# Shaping a minibinder against an Mcm6 winged-helix domain

The surface this binder covers runs from an exposed strand near the target's N terminus, across neighbouring helices and a partly nonpolar C-terminal stretch, to an acidic patch. The target is an Mcm6 C-terminal winged-helix domain-containing protein from Strongyloidea, possibly just one domain of it.

Target sequence: MIDPSKLKITFEKYKRLADMLVLHMRSDEEGVDEEEYEGVRQDSLIDWYLEMIEGDLESEEDLNIQRTICQRVIRRLVTEDHVLIEMDSDEKNPLLCVHPNYVVTDQ

The 68-residue binder has three helices, followed by a long loop and a short strand.

Starting binder: GESAAEEFIALLRRYYSKSFVVIFRRYLEELGEPVTAAELIRIYRRILNQPPFRGIPEPPPDEEIELN

In silico complex, binder last:
């Protein structure tokens, strides 16, 4: 159970996390033949993010908080800001694509 | 191609990103068959006209957001 107050972030932090995810997803897209590209699974994206911040994590509790933040950031990117698009109906581990018009903010 | 939709998709693959094409196919699947040329153009325009964050000013960078 995670304290809801730990699930508030600044918009700046939200945007930085979004841009990290998008840059990774676009790098993954670039490495796949254009007829074979399907997107990135949510769990794979989250695992990648947690690996990238692993050095900053101090405890299992911290890991669980950061996993939850990433999960919810992805949900907002899909439902509110439409940065990510769900490609299938898998509610637990959807296949995700970056909206082609999204522009990563410099820095 | 065999159908108008597949020929349109083949054209999109030449000029647009892989993500554009995959999203186009996803939106195409939402429609029943058969699909008209007007519907194909409508889907294409839907993707172009619905950019992320558009129509809503970005909040200040220090504004806190709640994650649901």
């Amino acid at each position: 159970m995670i304290d809801p107050s730990k699930l508030k972030i600044t918009f700046e932090k939200y945007k930085r996390l979004a841009d990290m995810l998008v840059l990774h997803m676009r790098s993954d897209e670039e490495g796949v033949d254009e007829e074979e590209y399907e997107g990135v699974r949510q769990d794979s994206l989250i695992d990648w993010y947690l690996e990238m911040i692993e050095g900053d994590l101090e405890s299992e509790e911290d890991l669980n908080i950061q996993r939850t933040i990433c999960q919810r950031v992805i949900r907002r990117l899909v439902t509110e800001d439409h940065v990510l698009i769900e490609m299938d109906s898998d509610e637990k581990n959807p296949l995700l694509c970056v909206h082609p018009n999204y522009v990563v903010t410099d820095q | 191609g065999e159908s108008a939709a597949e020929e349109f998709i083949a054209l999109l693959r030449r000029y647009y990103s892989k993500s554009f094409v995959v999203i186009f196919r996803r939106y195409l699947e939402e429609l029943g068959e058969p699909v008209t040329a007007a519907e194909l153009i409508r889907i294409y325009r839907r993707i172009l006209n619905q950019p992320p964050f558009r129509g809503i000013p970005e909040p200040p960078p220090d504004e806190e957001i709640e994650l649901n």

All structures and binding effects described here are computed predictions, not experimental findings. Each trial mutates the current lead, meaning the best binder so far, and is compared with it.

## Trial 1: Arg25Lys and Ile56Thr

Neither Arg25, in the binder's second helix, nor Ile56, in its long loop, has a steady contact with the target. The double mutant ranks higher and becomes the current lead. The new residues make no steady contact either. Elsewhere, binder Ile47 gains target Pro100 and binder Pro52 loses target His82, which does not clearly explain the improvement.

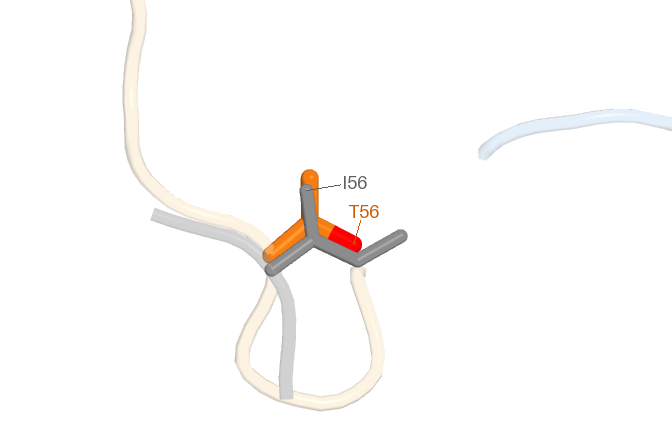
Ile56Thr, with the old side chain gray and the new one orange; target residues, blue in other close-ups, are too distant to appear. Here and below, any dashes link polar atoms that lie close in one sampled model; the text follows the consensus of the predictions, so the two can differ.

## Trial 2: Ile23Leu and Asp62Glu

In the second helix, Ile23 rests against target Ile85, Met87, Cys97 and Pro100, while loop residue Asp62 grazes target Thr10. This pair is predicted to bind worse and is dropped. Leu23 loses target Met87 and Cys97, so isoleucine's branching may fit better here. New salt bridges from binder Arg13 to target Glu34 and Glu35 apparently fail to compensate.

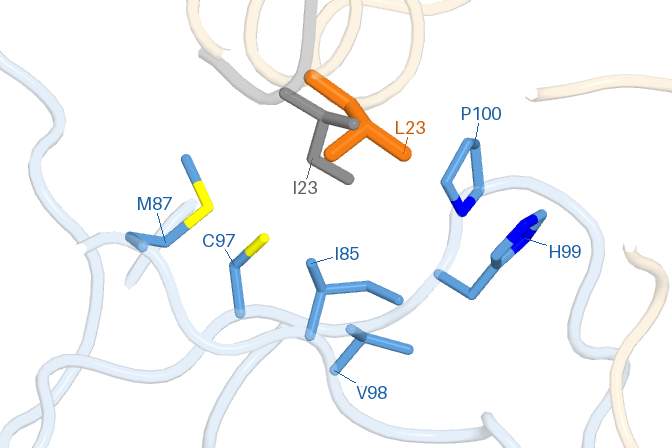
Ile23Leu beside target Ile85, Met87, Cys97 and Pro100.

## Trial 3: Ser19Lys and Glu63Val

Ser19, in the second helix, hydrogen-bonds to target Glu29 through both backbone and side chain. Loop residue Glu63 shares a backbone hydrogen bond with target Phe11. The variant ranks far lower and is discarded. It cannot be placed reliably on the target, so contacts cannot show which mutation is responsible.

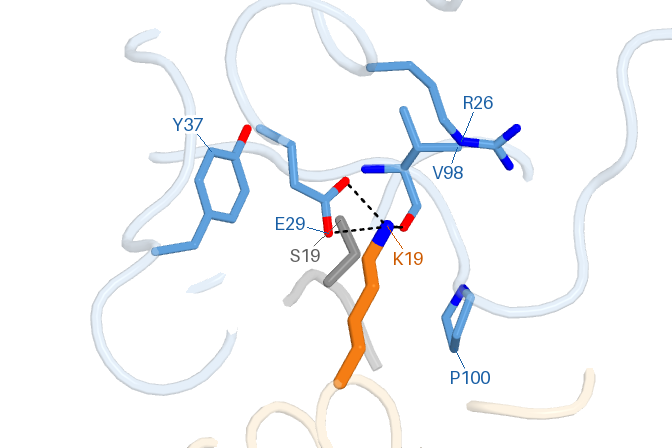
Ser19Lys near target Glu29, Tyr37 and Pro100.

## Trial 4: Pro57Leu and Glu58Lys

In the long loop, Pro57 has no steady partner and Glu58 lies against target Phe11. Predicted binding improves, and both mutations are carried forward. Leu57 settles among target Phe11, Tyr14, Lys15, Asp81, Val83 and Tyr102, while Lys58 only brushes Phe11. Binder Gly55 and Thr56 gain hydrogen bonds to target Val103 and Lys15, respectively. Burying leucine in this aromatic-rich pocket probably anchors the loop, although neither mutation is tested alone.

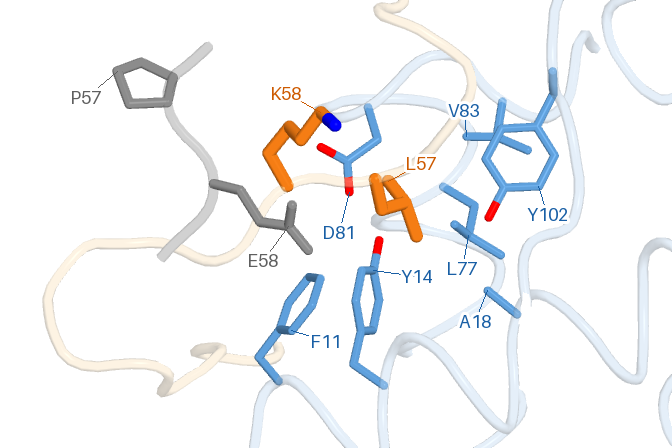
Pro57Leu and Glu58Lys near target Phe11, Tyr14 and Tyr102, with the old binder overlaid on the new pose.

## Trial 5: Glu63Trp and Asn68Ile

Glu63 bonds to the backbone of target Phe11, and the terminal Asn68 lightly touches target Ser5 and Arg72. The result ranks lower, so the lead stands. Trp63 keeps its bond and adds packing against target Phe11, and the Ile68 backbone bonds to target Arg72. These gains leave the decline unexplained.

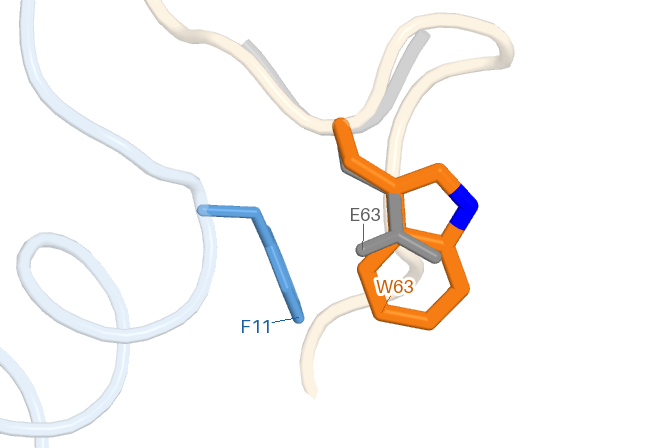
Glu63Trp beside target Phe11.

## Trial 6: Val22Ile

Val22, in the second helix, contacts target Tyr37 and Met87. The ranking is essentially unchanged, and valine stays. Isoleucine also reaches target Glu38 and Cys97, suggesting room for an extra methyl group but little reward for it.

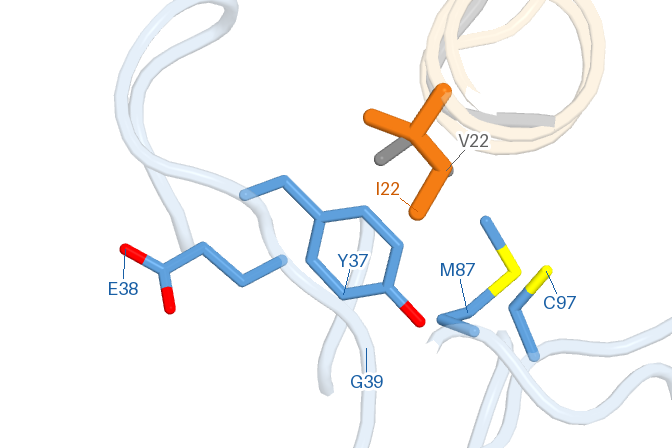
Val22Ile among target Tyr37, Glu38, Met87 and Cys97.

## Trial 7: Lys58Ile and Leu67Trp

Lys58 skims target Phe11. Near the binder's end, Leu67 nestles among target Leu7, Ile9, Arg72 and Val73, its backbone bonding to Leu7 and Arg72. The mutant is predicted to bind worse and is set aside. Trp67 keeps the packing, adds target Arg76 and bonds differently to target Leu7, but loses the original backbone bonds. Its bulk may push the tail out of alignment.

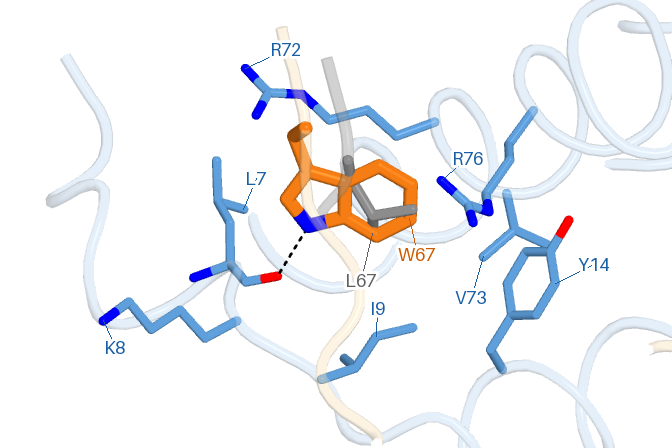
Leu67Trp with target Leu7, Ile9, Arg72, Val73 and Arg76.

## Trial 8: Pro51Ser and Asn68Glu

Loop residue Pro51 leans on target His82 and His99, while Asn68 sits at the fringe of target Ser5 and Arg72. This combination ranks lower and is not kept. Ser51 has no lasting contact, and Glu68 only grazes target Arg72. Losing the proline ring's packing is a plausible cause.

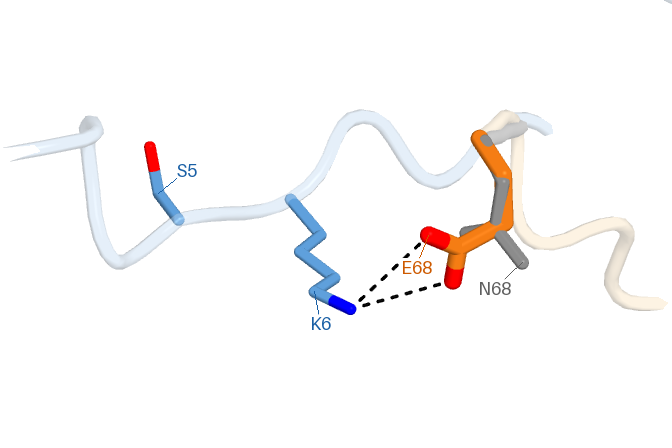
Asn68Glu near target Ser5 and Lys6.

## Trial 9: Leu57Phe and Glu66Gln

Leu57 occupies the pocket by target Tyr14. Strand residue Glu66 contacts target Lys8 and bonds through its backbone to target Arg76. Predicted binding worsens, leaving the lead unchanged. Phe57 touches the same residues as leucine, but binder Gly55 loses its bond to target Val103. Gln66 trades its partners for the backbone of target Pro4. Either the larger ring or the lost charge could be responsible.

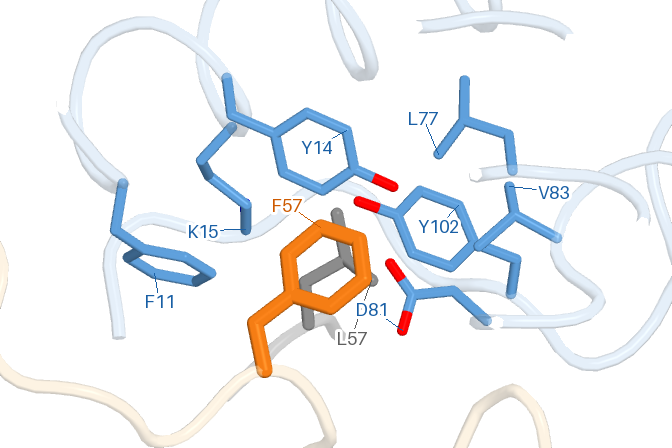
Leu57Phe among target Phe11, Tyr14, Val83 and Tyr102.

## Trial 10: Leu57Asp

Here only Leu57 changes, in its pocket among target Phe11, Tyr14 and Tyr102. The design ranks lower, and leucine remains. Asp57 makes no steady contact, and binder Gly55 and Thr56 lose their bonds to target Val103 and Lys15. Burying a carboxylate is probably too costly, especially beside target Asp81.

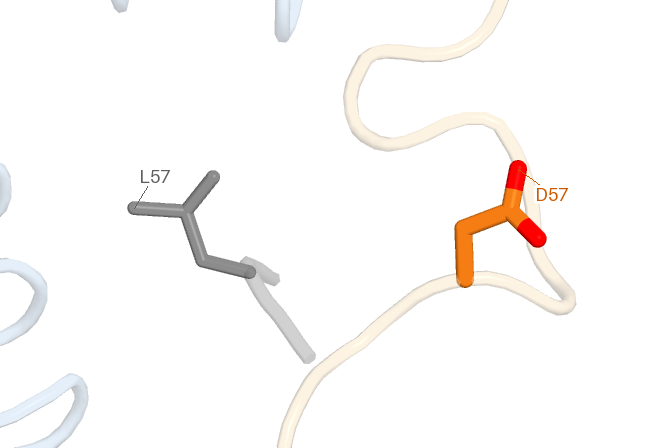
Leu57Asp, with the old binder overlaid on the new pose and no target residue near enough to draw.

## Trial 11: Thr56Leu

In the current lead, Thr56 hydrogen-bonds to target Lys15, Tyr102 and the Val103 backbone, and packs against Lys15 and Thr105. The mutant is predicted to bind worse, so threonine stays. Leu56 retains only a glancing contact with target Thr105, probably because it lacks a hydroxyl for those polar partners.

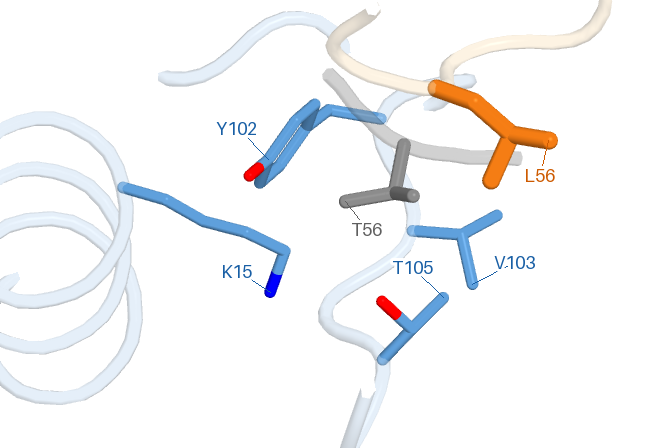
Thr56Leu near target Lys15, Tyr102, Val103 and Thr105.

## Trial 12: Thr56Ile

The same threonine, bonded to target Lys15, Tyr102 and Val103, becomes isoleucine, which shares its beta branch. This ranks below the lead and is dropped. Ile56 scarcely reaches target Thr105. Together, the two replacements suggest that branching cannot substitute for the hydroxyl.

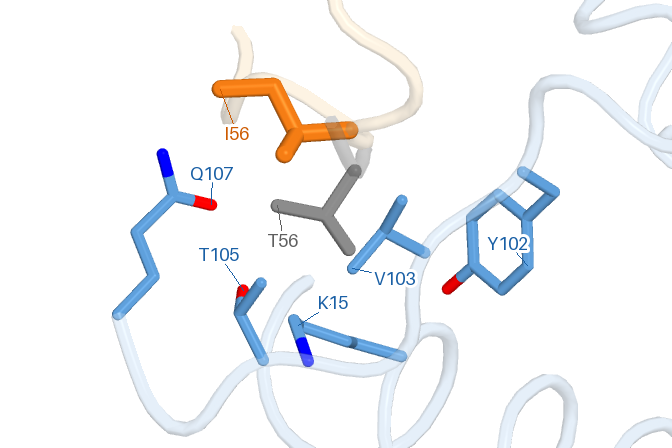
Thr56Ile near target Lys15, Tyr102, Val103 and Thr105.

## Trial 13: Gln50Phe and Ile65Val

The backbone of Gln50, in the third helix, bonds to target His99. Strand residue Ile65 pairs with the backbone of target Ile9 and contacts target Phe11, Tyr14 and Arg76. Predicted binding is about the same, and neither mutation is adopted. Both positions keep their contacts, with Phe50 adding target His82, so both changes appear tolerated.

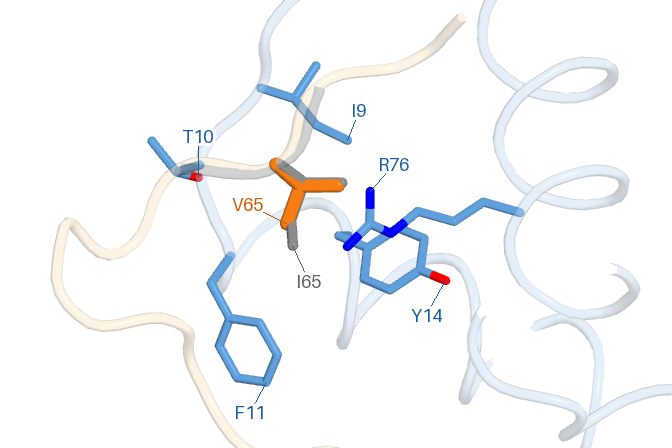
Ile65Val beside target Ile9, Phe11, Tyr14 and Arg76.

## Trial 14: Phe20Leu and Leu57Gln

Phe20, in the second helix, covers target Pro100, and Leu57 fills the pocket by target Tyr14. The pair ranks far lower and is discarded. No reliable bound arrangement emerges. A polar glutamine may suit the pocket poorly, as aspartate seems to, but Phe20Leu could also contribute.

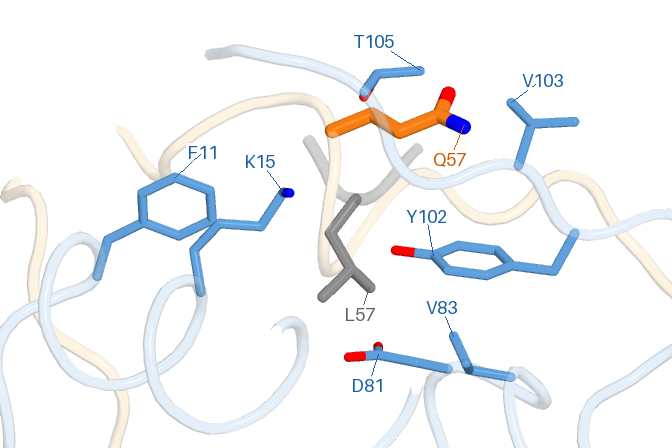
Leu57Gln near target Phe11, Lys15, Asp81 and Tyr102.

## Trial 15: Gly55Pro and Ile65Val

Gly55 and Ile65 pair with the backbones of target Val103 and Ile9, respectively. The variant is predicted to bind far worse, and the lead holds. Val65 preserves its contacts. Pro55 meets target His82, Val83, His99 and Tyr102 but loses the Val103 bond, while binder Ile47 and Leu48 lose bonds to target Asn101. Since Ile65Val seems tolerated in trial 13, suspicion falls on proline, which restricts the backbone and has no amide hydrogen.

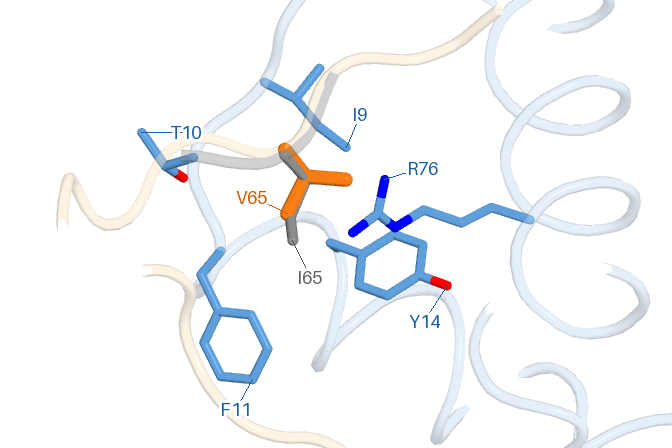
Ile65Val with target Ile9, Phe11, Tyr14 and Arg76.

## Trial 16: Ser19Ala and Pro59Gln

Ser19 bonds to target Glu29, and loop residue Pro59 rests on target Phe11. The mutant ranks lower and is not retained. Gln59 still touches target Phe11, but Ala19 keeps only its backbone bond to target Glu29. The missing hydroxyl may matter, as may a looser loop without proline.

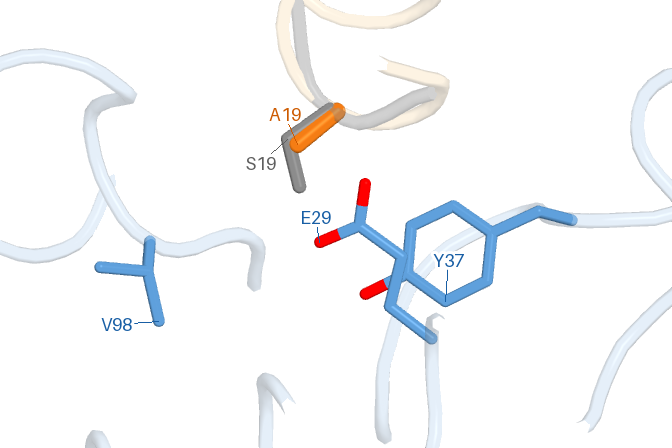
Ser19Ala beside target Glu29, Tyr37 and Val98.

## Trial 17: Leu67Tyr

Leu67 holds the binder's tail against target Leu7, Ile9, Arg72 and Val73. With this mutation alone, predicted binding is far worse, so leucine stays. Tyr67 has no steady contact, and even binder Gly55 and Thr56 lose hydrogen bonds to the target. As with tryptophan, a large aromatic seems to fit this site poorly.

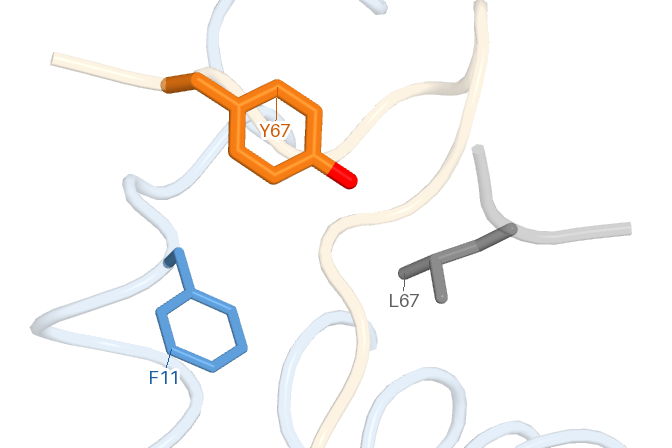
Leu67Tyr and target Phe11, with the old binder overlaid on the new pose.

## Trial 18: Glu66Gln and Leu67Tyr

Glu66 engages target Lys8 and Arg76, next to Leu67's seat among target Leu7, Ile9 and Val73. The combination ranks far lower and is dropped. Gln66 still contacts target Lys8, but Tyr67 again disengages. Given trial 17, tyrosine is probably sufficient to explain the fall.

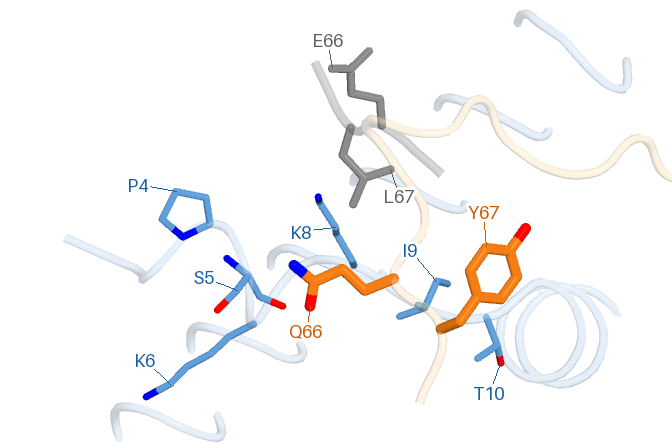
Leu67Tyr and Glu66Gln near target Pro4, Lys8 and Ile9, with the old binder overlaid on the new pose.

## Trial 19: Pro51Phe

Pro51 lies against target His82 and His99. The mutant is predicted to bind better and becomes the current lead. Phe51 spreads over target Val83, His99, Asn101 and Tyr102, and the backbones of binder Phe51, Arg54 and Gly55 gain bonds to Asn101. The ring appears to take over packing lost by binder Phe53 while helping the loop pair with the target's backbone.

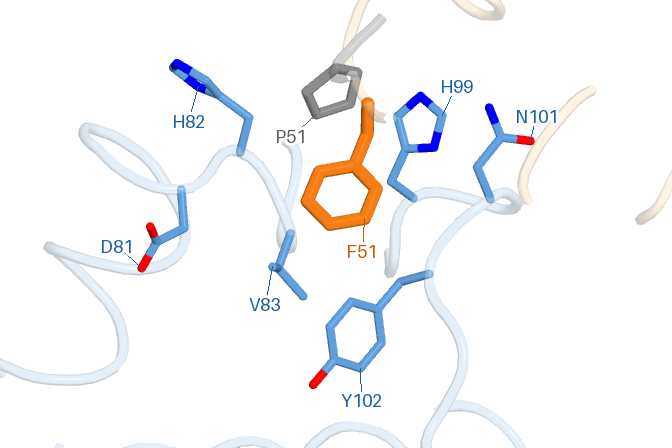
Pro51Phe among target His82, Val83, His99, Asn101 and Tyr102.

## The resulting design

The best design carries Arg25Lys, Pro51Phe, Ile56Thr, Pro57Leu and Glu58Lys. It ranks far higher than the start, and its interface is predicted with confidence.

Final binder: GESAAEEFIALLRRYYSKSFVVIFKRYLEELGEPVTAAELIRIYRRILNQFPFRGTLKPPPDEEIELN

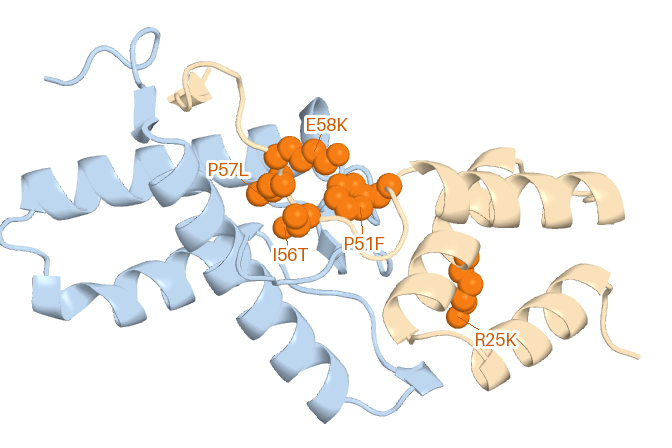
The final complex, with the target pale blue, the binder pale orange and side chains that differ from the start as orange spheres.

## What this target wants from a binder

The predictions favor a loop that combines nonpolar anchors with hydrogen bonds. On the binder, that means phenylalanine at 51, flexible glycine at 55, threonine's hydroxyl at 56, and leucine at 57 for the pocket lined by target Phe11, Tyr14, Val83 and Tyr102.

They also favor a tail that pairs with the target's N-terminal strand, with isoleucine or valine at 65 and leucine at 67. The second helix appears best served by Ser19 facing target Glu29, followed by nonpolar Phe20, valine or isoleucine at 22, and Ile23, although most of that evidence comes from paired mutations.

The clearest things to avoid in the binder are tyrosine at 67, aspartate at 57, and leucine or isoleucine at 56. Paired trials also argue against proline at 55, tryptophan at 67 and glutamine at 57. Extra contacts alone do not ensure better predicted binding, especially when they come at the cost of backbone hydrogen bonds.